# Editing an antibody against a PaaI family thioesterase

A leucine in a target loop sits between the two chains of the starting antibody, touched by both VH and VL. The target is a PaaI family thioesterase from Pseudomonadota, and the binder is an Fv fragment.

Target sequence: MDRPVPPEGWKAMEFPGLIGRLGPLLSQRNGDGWRYGLVVEPMHTNVLGIVHGGTLMTLLDQTATLEAVWRTRERSIVTISMTTRFLGAGRLGDLLVGEGRLTKVTRSLIFLEAAISAGGEPVADASVIMKRTGTGGKE

Starting design: VH: EVQLLESGGGLVQPGGSLRLSCAASGFTISSKIMGWVRQAPGKGLEWVSSIITSAGYTYYADSVKGRFTISRDNSKNTLYLQMNSLRAEDTAVYYCAKIAVPGSLNDGGYWGQGTLVTVSS VL: DIQMTQSPSSLSASVGDRVTITCRASQYIGLMLNWYQQKPGKAPKLLIYSTSRLQSGVPSRFSGSGSGTDFTLTISSLQPEDFATYYCQQLGTFRFTFGQGTKVEIK

The two are predicted to dock like this:
Amino acid sequence: MDRPVPPEGWKAMEFPGLIGRLGPLLSQRNGDGWRYGLVVEPMHTNVLGIVHGGTLMTLLDQTATLEAVWRTRERSIVTISMTTRFLGAGRLGDLLVGEGRLTKVTRSLIFLEAAISAGGEPVADASVIMKRTGTGGKE
Amino acid sequence: EVQLLESGGGLVQPGGSLRLSCAASGFTISSKIMGWVRQAPGKGLEWVSSIITSAGYTYYADSVKGRFTISRDNSKNTLYLQMNSLRAEDTAVYYCAKIAVPGSLNDGGYWGQGTLVTVSS
Amino acid sequence: DIQMTQSPSSLSASVGDRVTITCRASQYIGLMLNWYQQKPGKAPKLLIYSTSRLQSGVPSRFSGSGSGTDFTLTISSLQPEDFATYYCQQLGTFRFTFGQGTKVEIK
Repeated sequence: MDRPVPPEGWKAMEFPGLIGRLGPLLSQRNGDGWRYGLVVEPMHTNVLGIVHGGTLMTLLDQTATLEAVWRTRERSIVTISMTTRFLGAGRLGDLLVGEGRLTKVTRSLIFLEAAISAGGEPVADASVIMKRTGTGGKE
Repeated sequence: EVQLLESGGGLVQPGGSLRLSCAASGFTISSKIMGWVRQAPGKGLEWVSSIITSAGYTYYADSVKGRFTISRDNSKNTLYLQMNSLRAEDTAVYYCAKIAVPGSLNDGGYWGQGTLVTVSS
Repeated sequence: DIQMTQSPSSLSASVGDRVTITCRASQYIGLMLNWYQQKPGKAPKLLIYSTSRLQSGVPSRFSGSGSGTDFTLTISSLQPEDFATYYCQQLGTFRFTFGQGTKVEIK
């Protein structure tokens, strides 16, 4: 099946694994940072036909990860905590838009807030803690 | 009161072109799943094309891919179907539709009354 | 593409009868199935979406059930205005294919 052409101002990102299978994940420059997009397809929905909470948590985690990498340049990180609120229903055909905000960086931890909206309305948010798993002596 | 009104059908020779329009009222098409469905005389419903208006993603039946183009104009709240290289088997009533999705009580499904396209020499 | 097979292709029934129409998808579609009614010379009308949710204004004698690949539309007590052709449509992909239709006629 042909991949759709991204909307103007967005580009498709290529990822292996879970993100690639759920994708394409879209990205768009937003000031000095980025925001990310995912079009809701049938595979993203739950048995009620609205966006699966797991899909939203996956998008929140990926949004936070990409924001952390962009702001800190640290690529060896893992999520150790994510506290999520589900605020509204995402629907088939929505463009989910994810934005992250770095709140604190310590020696071994990165703290972020991430949020997802559709059409400007809140869908979900999360507080995220990531741990640096560096090689060459960092923790 | 949701309404979809198709226009632009008519008689055309094989190889010709037509552009169908669908004017929507009672809702905005900008965050919806919209589509075209056709029905040949005496036949069932055939999905033709859909557009995910939030992102502009488009999908086409194999029988029309490469010849038909779905598009929209959000400022006019209007959906379009550009039909090129028309063939006799494209003869049908063409319906514009808004596809119902769960997650909102106000987000039902609706059809226009259809516009006839006849492809004949 | 996902193929949708309706059964039966046609049926004859009397007013007051319970009518059951089935639709089978060629692959798993969860609950992503809509049902439509069409009378001769008229546009289709949505009856049920997401397998079992009634569109506004649709009488409660219509109901839908199923999941995965097997789905059923039921009319609990057929009325004169229900003689029509019924179609299922899958939304398991954005290529929204229809079943071939089931014509419900007066016995």

That leucine is target L92. Numbering is sequential along each chain, and binder residues are marked VH or VL. However plausible, all structures and binding effects here are computed, not measured. Each step edits the baseline, the best design so far.

## Step 1

What do VH I52T in CDR-H2 and VL L31Q in CDR-L1 do?

Prediction: The modelled interaction gets much weaker. In the baseline, VH I52 rests on target G93 and VL L31 on target V47. The variant cannot be placed reliably, but polar replacements may give up useful hydrophobic packing at either spot.

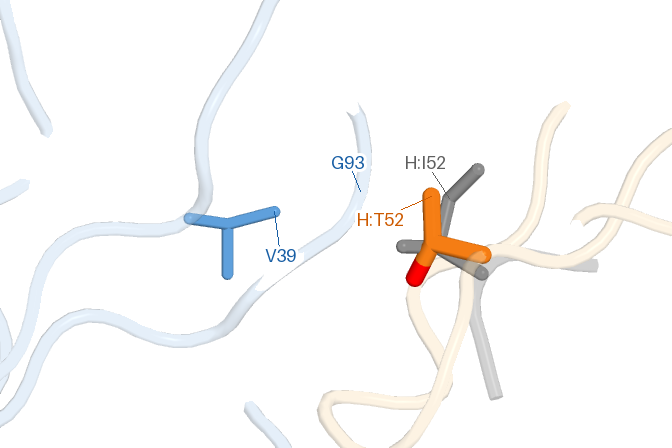
VH I52T near target V39 and G93, with the old side chain gray, the new one orange and target residues blue. Throughout, dashed lines are the polar contacts of just the one model drawn; the text counts only contacts that most of the models share.

## Step 2

How do VH V101S in CDR-H3 and VL T93S in CDR-L3 fare?

Prediction: The pair is predicted to be strongly deleterious. VH V101 lies against target L92, while VL T93 only grazes target P42. The new contacts are uncertain, though serine would offer the leucine less nonpolar surface.

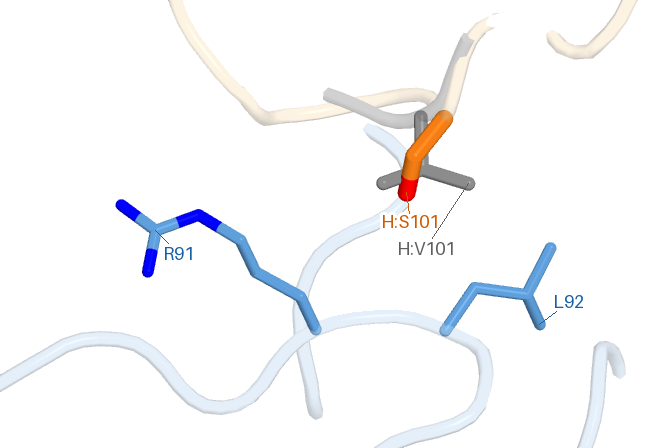
VH V101S beside target R91 and L92.

## Step 3

What follows from VL L31F and, in CDR-L3, VL G92A?

Prediction: Predicted affinity decreases. Both edits add bulk, where VL L31 meets target V47 and VL G92 brushes target P42. Crowding is possible, but no dependable structure confirms it.

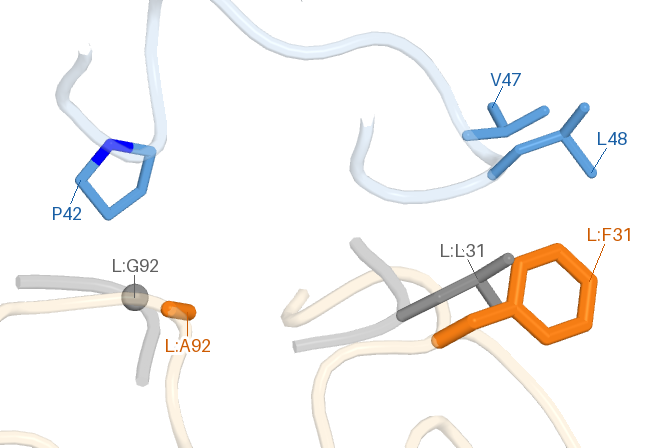
VL L31F and G92A with target P42, V47 and L48.

## Step 4

What does VH V101L do alone?

Prediction: It brings a large predicted loss. Leucine is hydrophobic like valine, but longer and differently branched. Its placement is unresolved, yet the result suggests that shape matters against target L92.

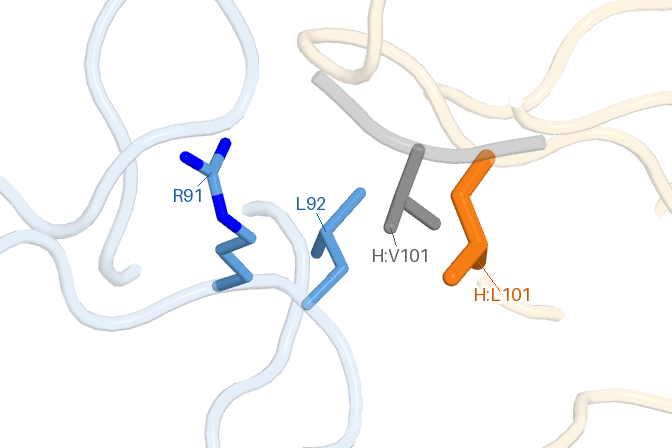
VH V101L beside target R91 and L92.

## Step 5

What if VH V101L comes with VL L91I in CDR-L3?

Prediction: The predicted effect is negative. VL L91 skims target P42 and L92, the leucine that VH V101 contacts. The loss is milder than with VH V101L alone, but without a trustworthy pose the reason is unclear.

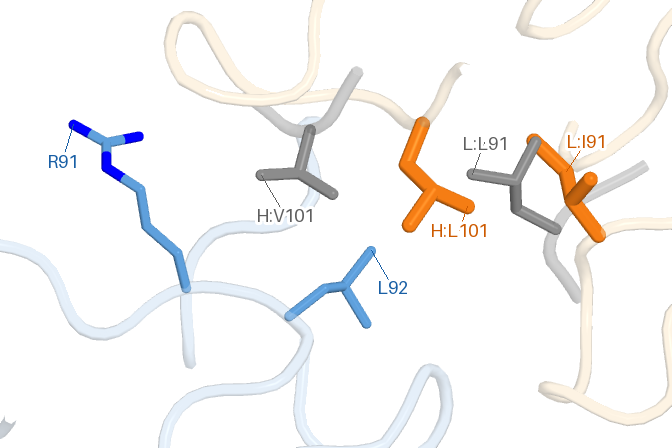
VH V101L and VL L91I near target R91 and L92.

## Step 6

How does VH Y57W in CDR-H2 fare?

Prediction: Predicted affinity increases. Tryptophan keeps tyrosine's packing against target P4 and V39, reaches target E41 and hydrogen-bonds to the target V5 backbone. Nearby, VH A55 gains contact with target V39. The broader ring and its NH donor probably suit this patch of nonpolar side chains and accessible backbone. The edit joins the baseline.

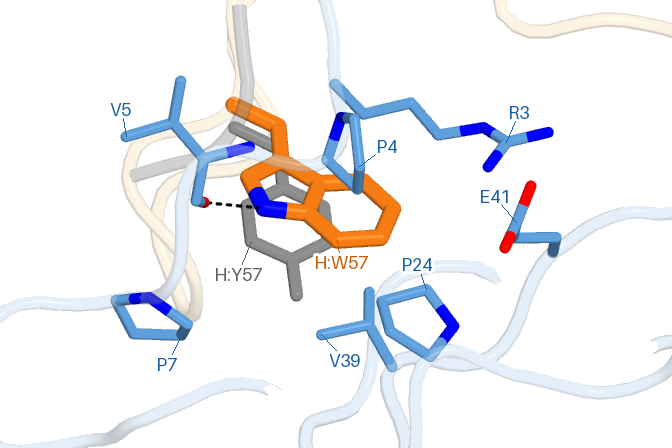
VH Y57W among target P4, V5, V39 and E41.

## Step 7

What does VH I33F in CDR-H1 do?

Prediction: It is predicted to be strongly deleterious. VH I33 fits against target L92 and G93. A rigid phenyl ring may be too large there, although its contacts cannot be assigned.

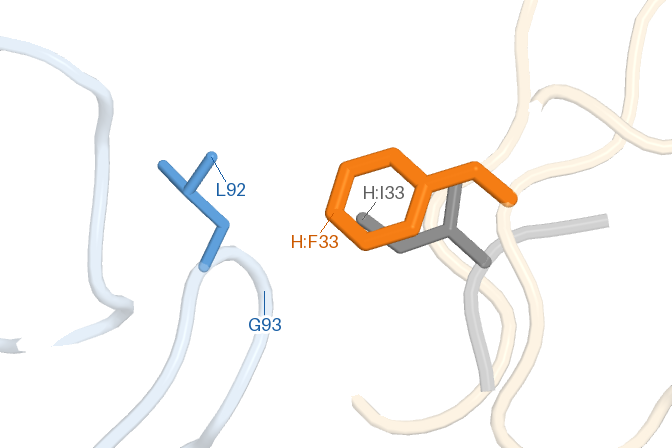
VH I33F beside target L92 and G93.

## Step 8

What follows from VH W57Q?

Prediction: The modelled interaction gets weaker. VH W57 spans target P4, V39 and E41 and bonds to the V5 backbone. Glutamine's position is uncertain, but it too can donate hydrogen bonds, which suggests that the ring's surface matters.

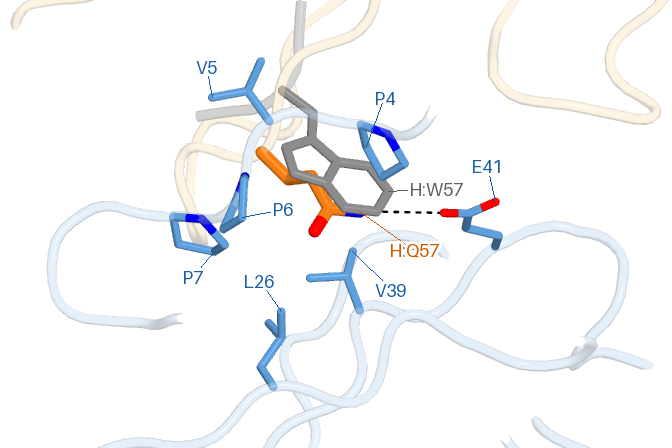
VH W57Q among target P4, V5, V39 and E41.

## Step 9

How do VH G103Y and S104D in CDR-H3 fare?

Prediction: They bring a predicted gain. VH G103 hardly reaches target I50 and R91, whereas the tyrosine lies against I50 and uses its own backbone to hydrogen-bond to R91. VH S104 has no persistent contact in this baseline, and aspartate only grazes target R91, though their opposite charges may help. Neither edit is tested alone, and both are carried forward.

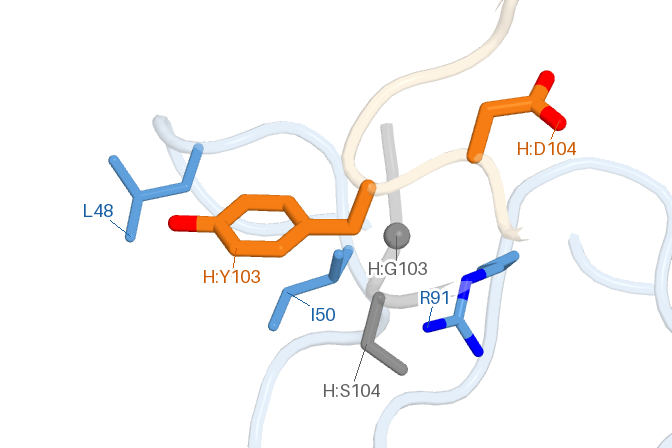
VH G103Y and S104D with target L48, I50 and R91.

## Step 10

What do VL L91A and T93N do?

Prediction: Predicted affinity decreases sharply. VL L91 now packs against target L92, while VL T93 just brushes target P42. Alanine could leave a gap, but the variant's geometry is unreliable and asparagine may contribute.

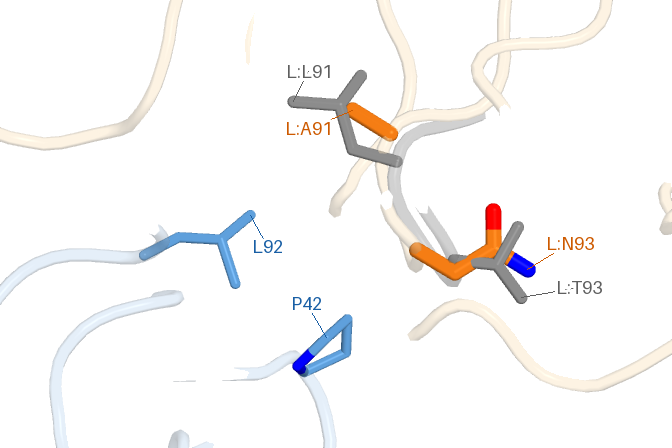
VL L91A and T93N near target P42 and L92.

## Step 11

What happens with VL L91Y and F94Y, both in CDR-L3?

Prediction: The predicted effect is strongly negative. Both tyrosines retain the earlier packing, VL Y91 on target L92 and VL Y94 on target E41, P42 and L92. VL Y94 even adds hydrogen bonds to the backbone of target V40 and G93, while VL M32 loses target L92.

These contacts do not explain so large a loss. Burying hydroxyl groups may cost more than the new bonds repay.

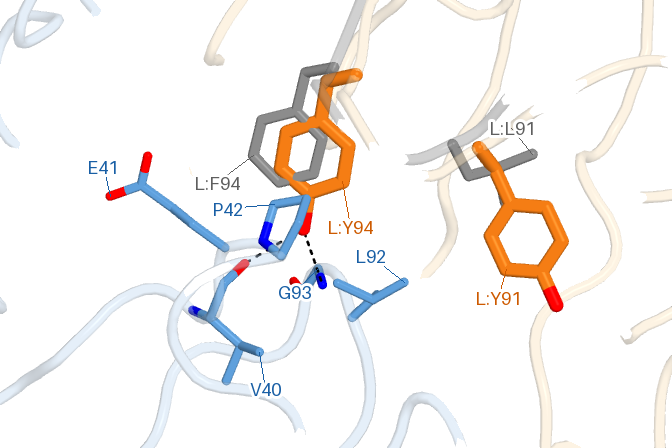
VL L91Y and F94Y with target V40, E41, P42, L92 and G93.

## Step 12

How do VH Y103G and VL F94P fare?

Prediction: The result is a predicted loss. Glycine gives up the packing on target I50 and the bond to target R91. Proline keeps target P42 but loses E41 and L92, and VL M32 also leaves that leucine. New contacts from VH I52, W57 and Y59, to target V39, P24 and E41 respectively, apparently cannot offset removing both rings.

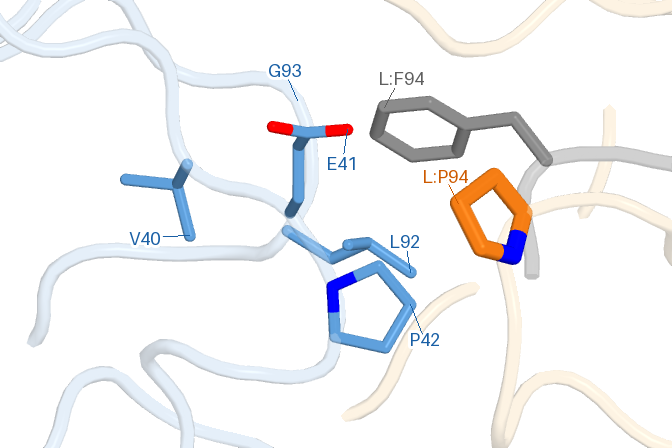
VL F94P beside target E41, P42 and L92.

## Step 13

What does VL R53K in CDR-L2 do?

Prediction: It is predicted to be neutral. The positive charge is preserved, and neither side chain steadily touches the target. The baseline keeps arginine.

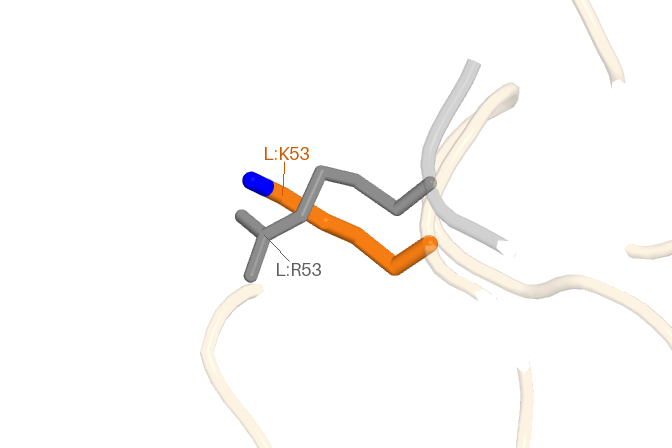
VL R53K, with no target residue close enough to draw.

## Step 14

How does VH I33F fare on the current baseline?

Prediction: The modelled interaction again gets much weaker, with no reliable pose. The changes in CDR-H3 seem to have made no room for a ring where isoleucine meets target L92 and G93.

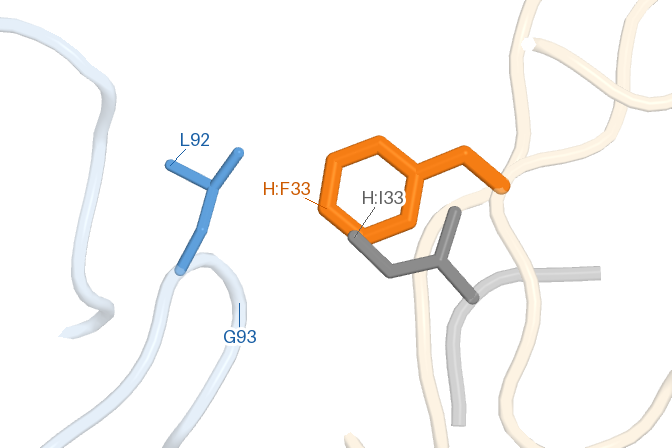
VH I33F near target L92 and G93.

## Step 15

What follows from VH L105R in CDR-H3 and VL L31I?

Prediction: The pair is predicted to be beneficial. Arginine keeps leucine's packing against target R91 and adds a salt bridge to target D94, which may outweigh repulsion from R91's positive charge. VL I31 keeps target L48 but loses V47. Elsewhere, VH A55 loses target V39 and VL M32 loses target L92. Credit cannot be divided between the edits, and both enter the baseline.

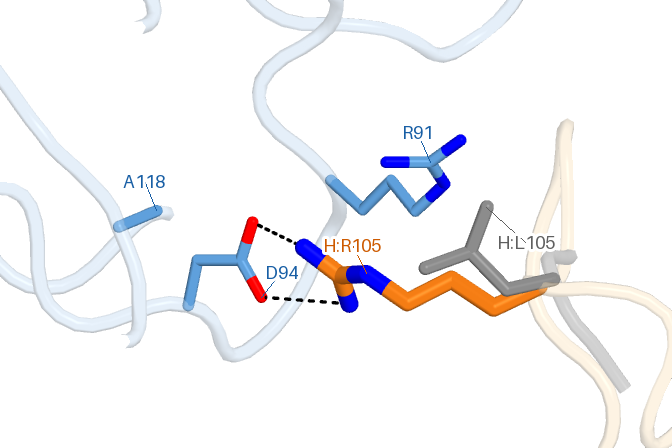
VH L105R with target R91, D94 and A118.

## Step 16

What do VL M32L in CDR-L1 and VL F94L do?

Prediction: Predicted affinity is about unchanged. VL position 32 trades target T45 and G49 for P42, while VL L94 keeps target E41 and P42 but loses L92. VH W57 loses target E41, and VH I52 and A55 gain target V39. These shifts may cancel out, and the baseline stays.

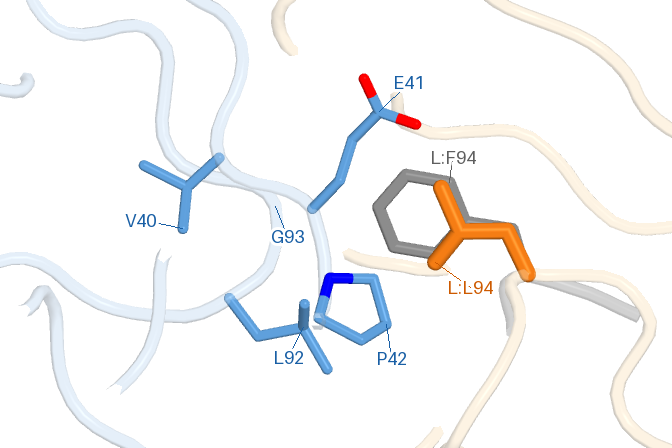
VL F94L beside target E41, P42 and L92.

## The resulting design

The best design comes from step 15 and carries VH Y57W, G103Y, S104D and L105R with VL L31I. It shows a large predicted gain over the start, and its interface is modelled with moderate confidence.

Final design: VH: EVQLLESGGGLVQPGGSLRLSCAASGFTISSKIMGWVRQAPGKGLEWVSSIITSAGWTYYADSVKGRFTISRDNSKNTLYLQMNSLRAEDTAVYYCAKIAVPYDRNDGGYWGQGTLVTVSS VL: DIQMTQSPSSLSASVGDRVTITCRASQYIGIMLNWYQQKPGKAPKLLIYSTSRLQSGVPSRFSGSGSGTDFTLTISSLQPEDFATYYCQQLGTFRFTFGQGTKVEIK

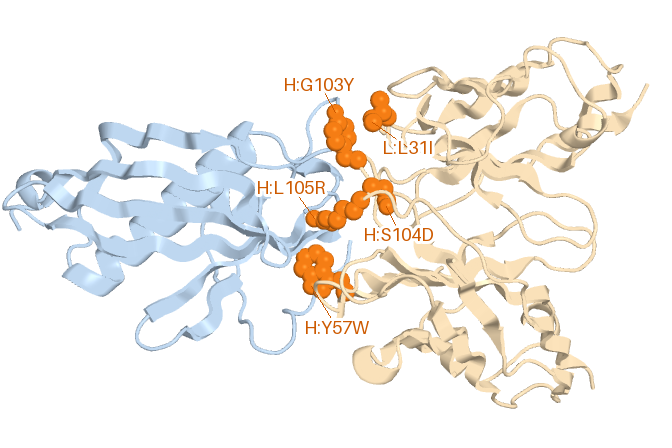
The final complex, with the target pale blue, the binder pale orange and side chains that differ from the start as orange spheres.

## What this target wants

Around target L92 and G93, the predictions favor closely fitted hydrophobic residues: VH I33, I52 and V101, with VL L91 and F94. Leucine at VL 94 is tolerated alongside VL M32L.

Farther out, they favor tryptophan at VH 57, covering target P4 and V39 and bonding to the V5 backbone. Paired edits support tyrosine at VH 103 against target I50, aspartate at VH 104 near target R91, arginine at VH 105 opposite target D94, and an aliphatic VL 31 beside target L48.

The predictions argue against phenylalanine at VH 33, leucine at VH 101 and glutamine at VH 57. With less certainty, because the edits came in pairs, they also disfavor small or polar replacements around target L92, even ones that add hydrogen bonds.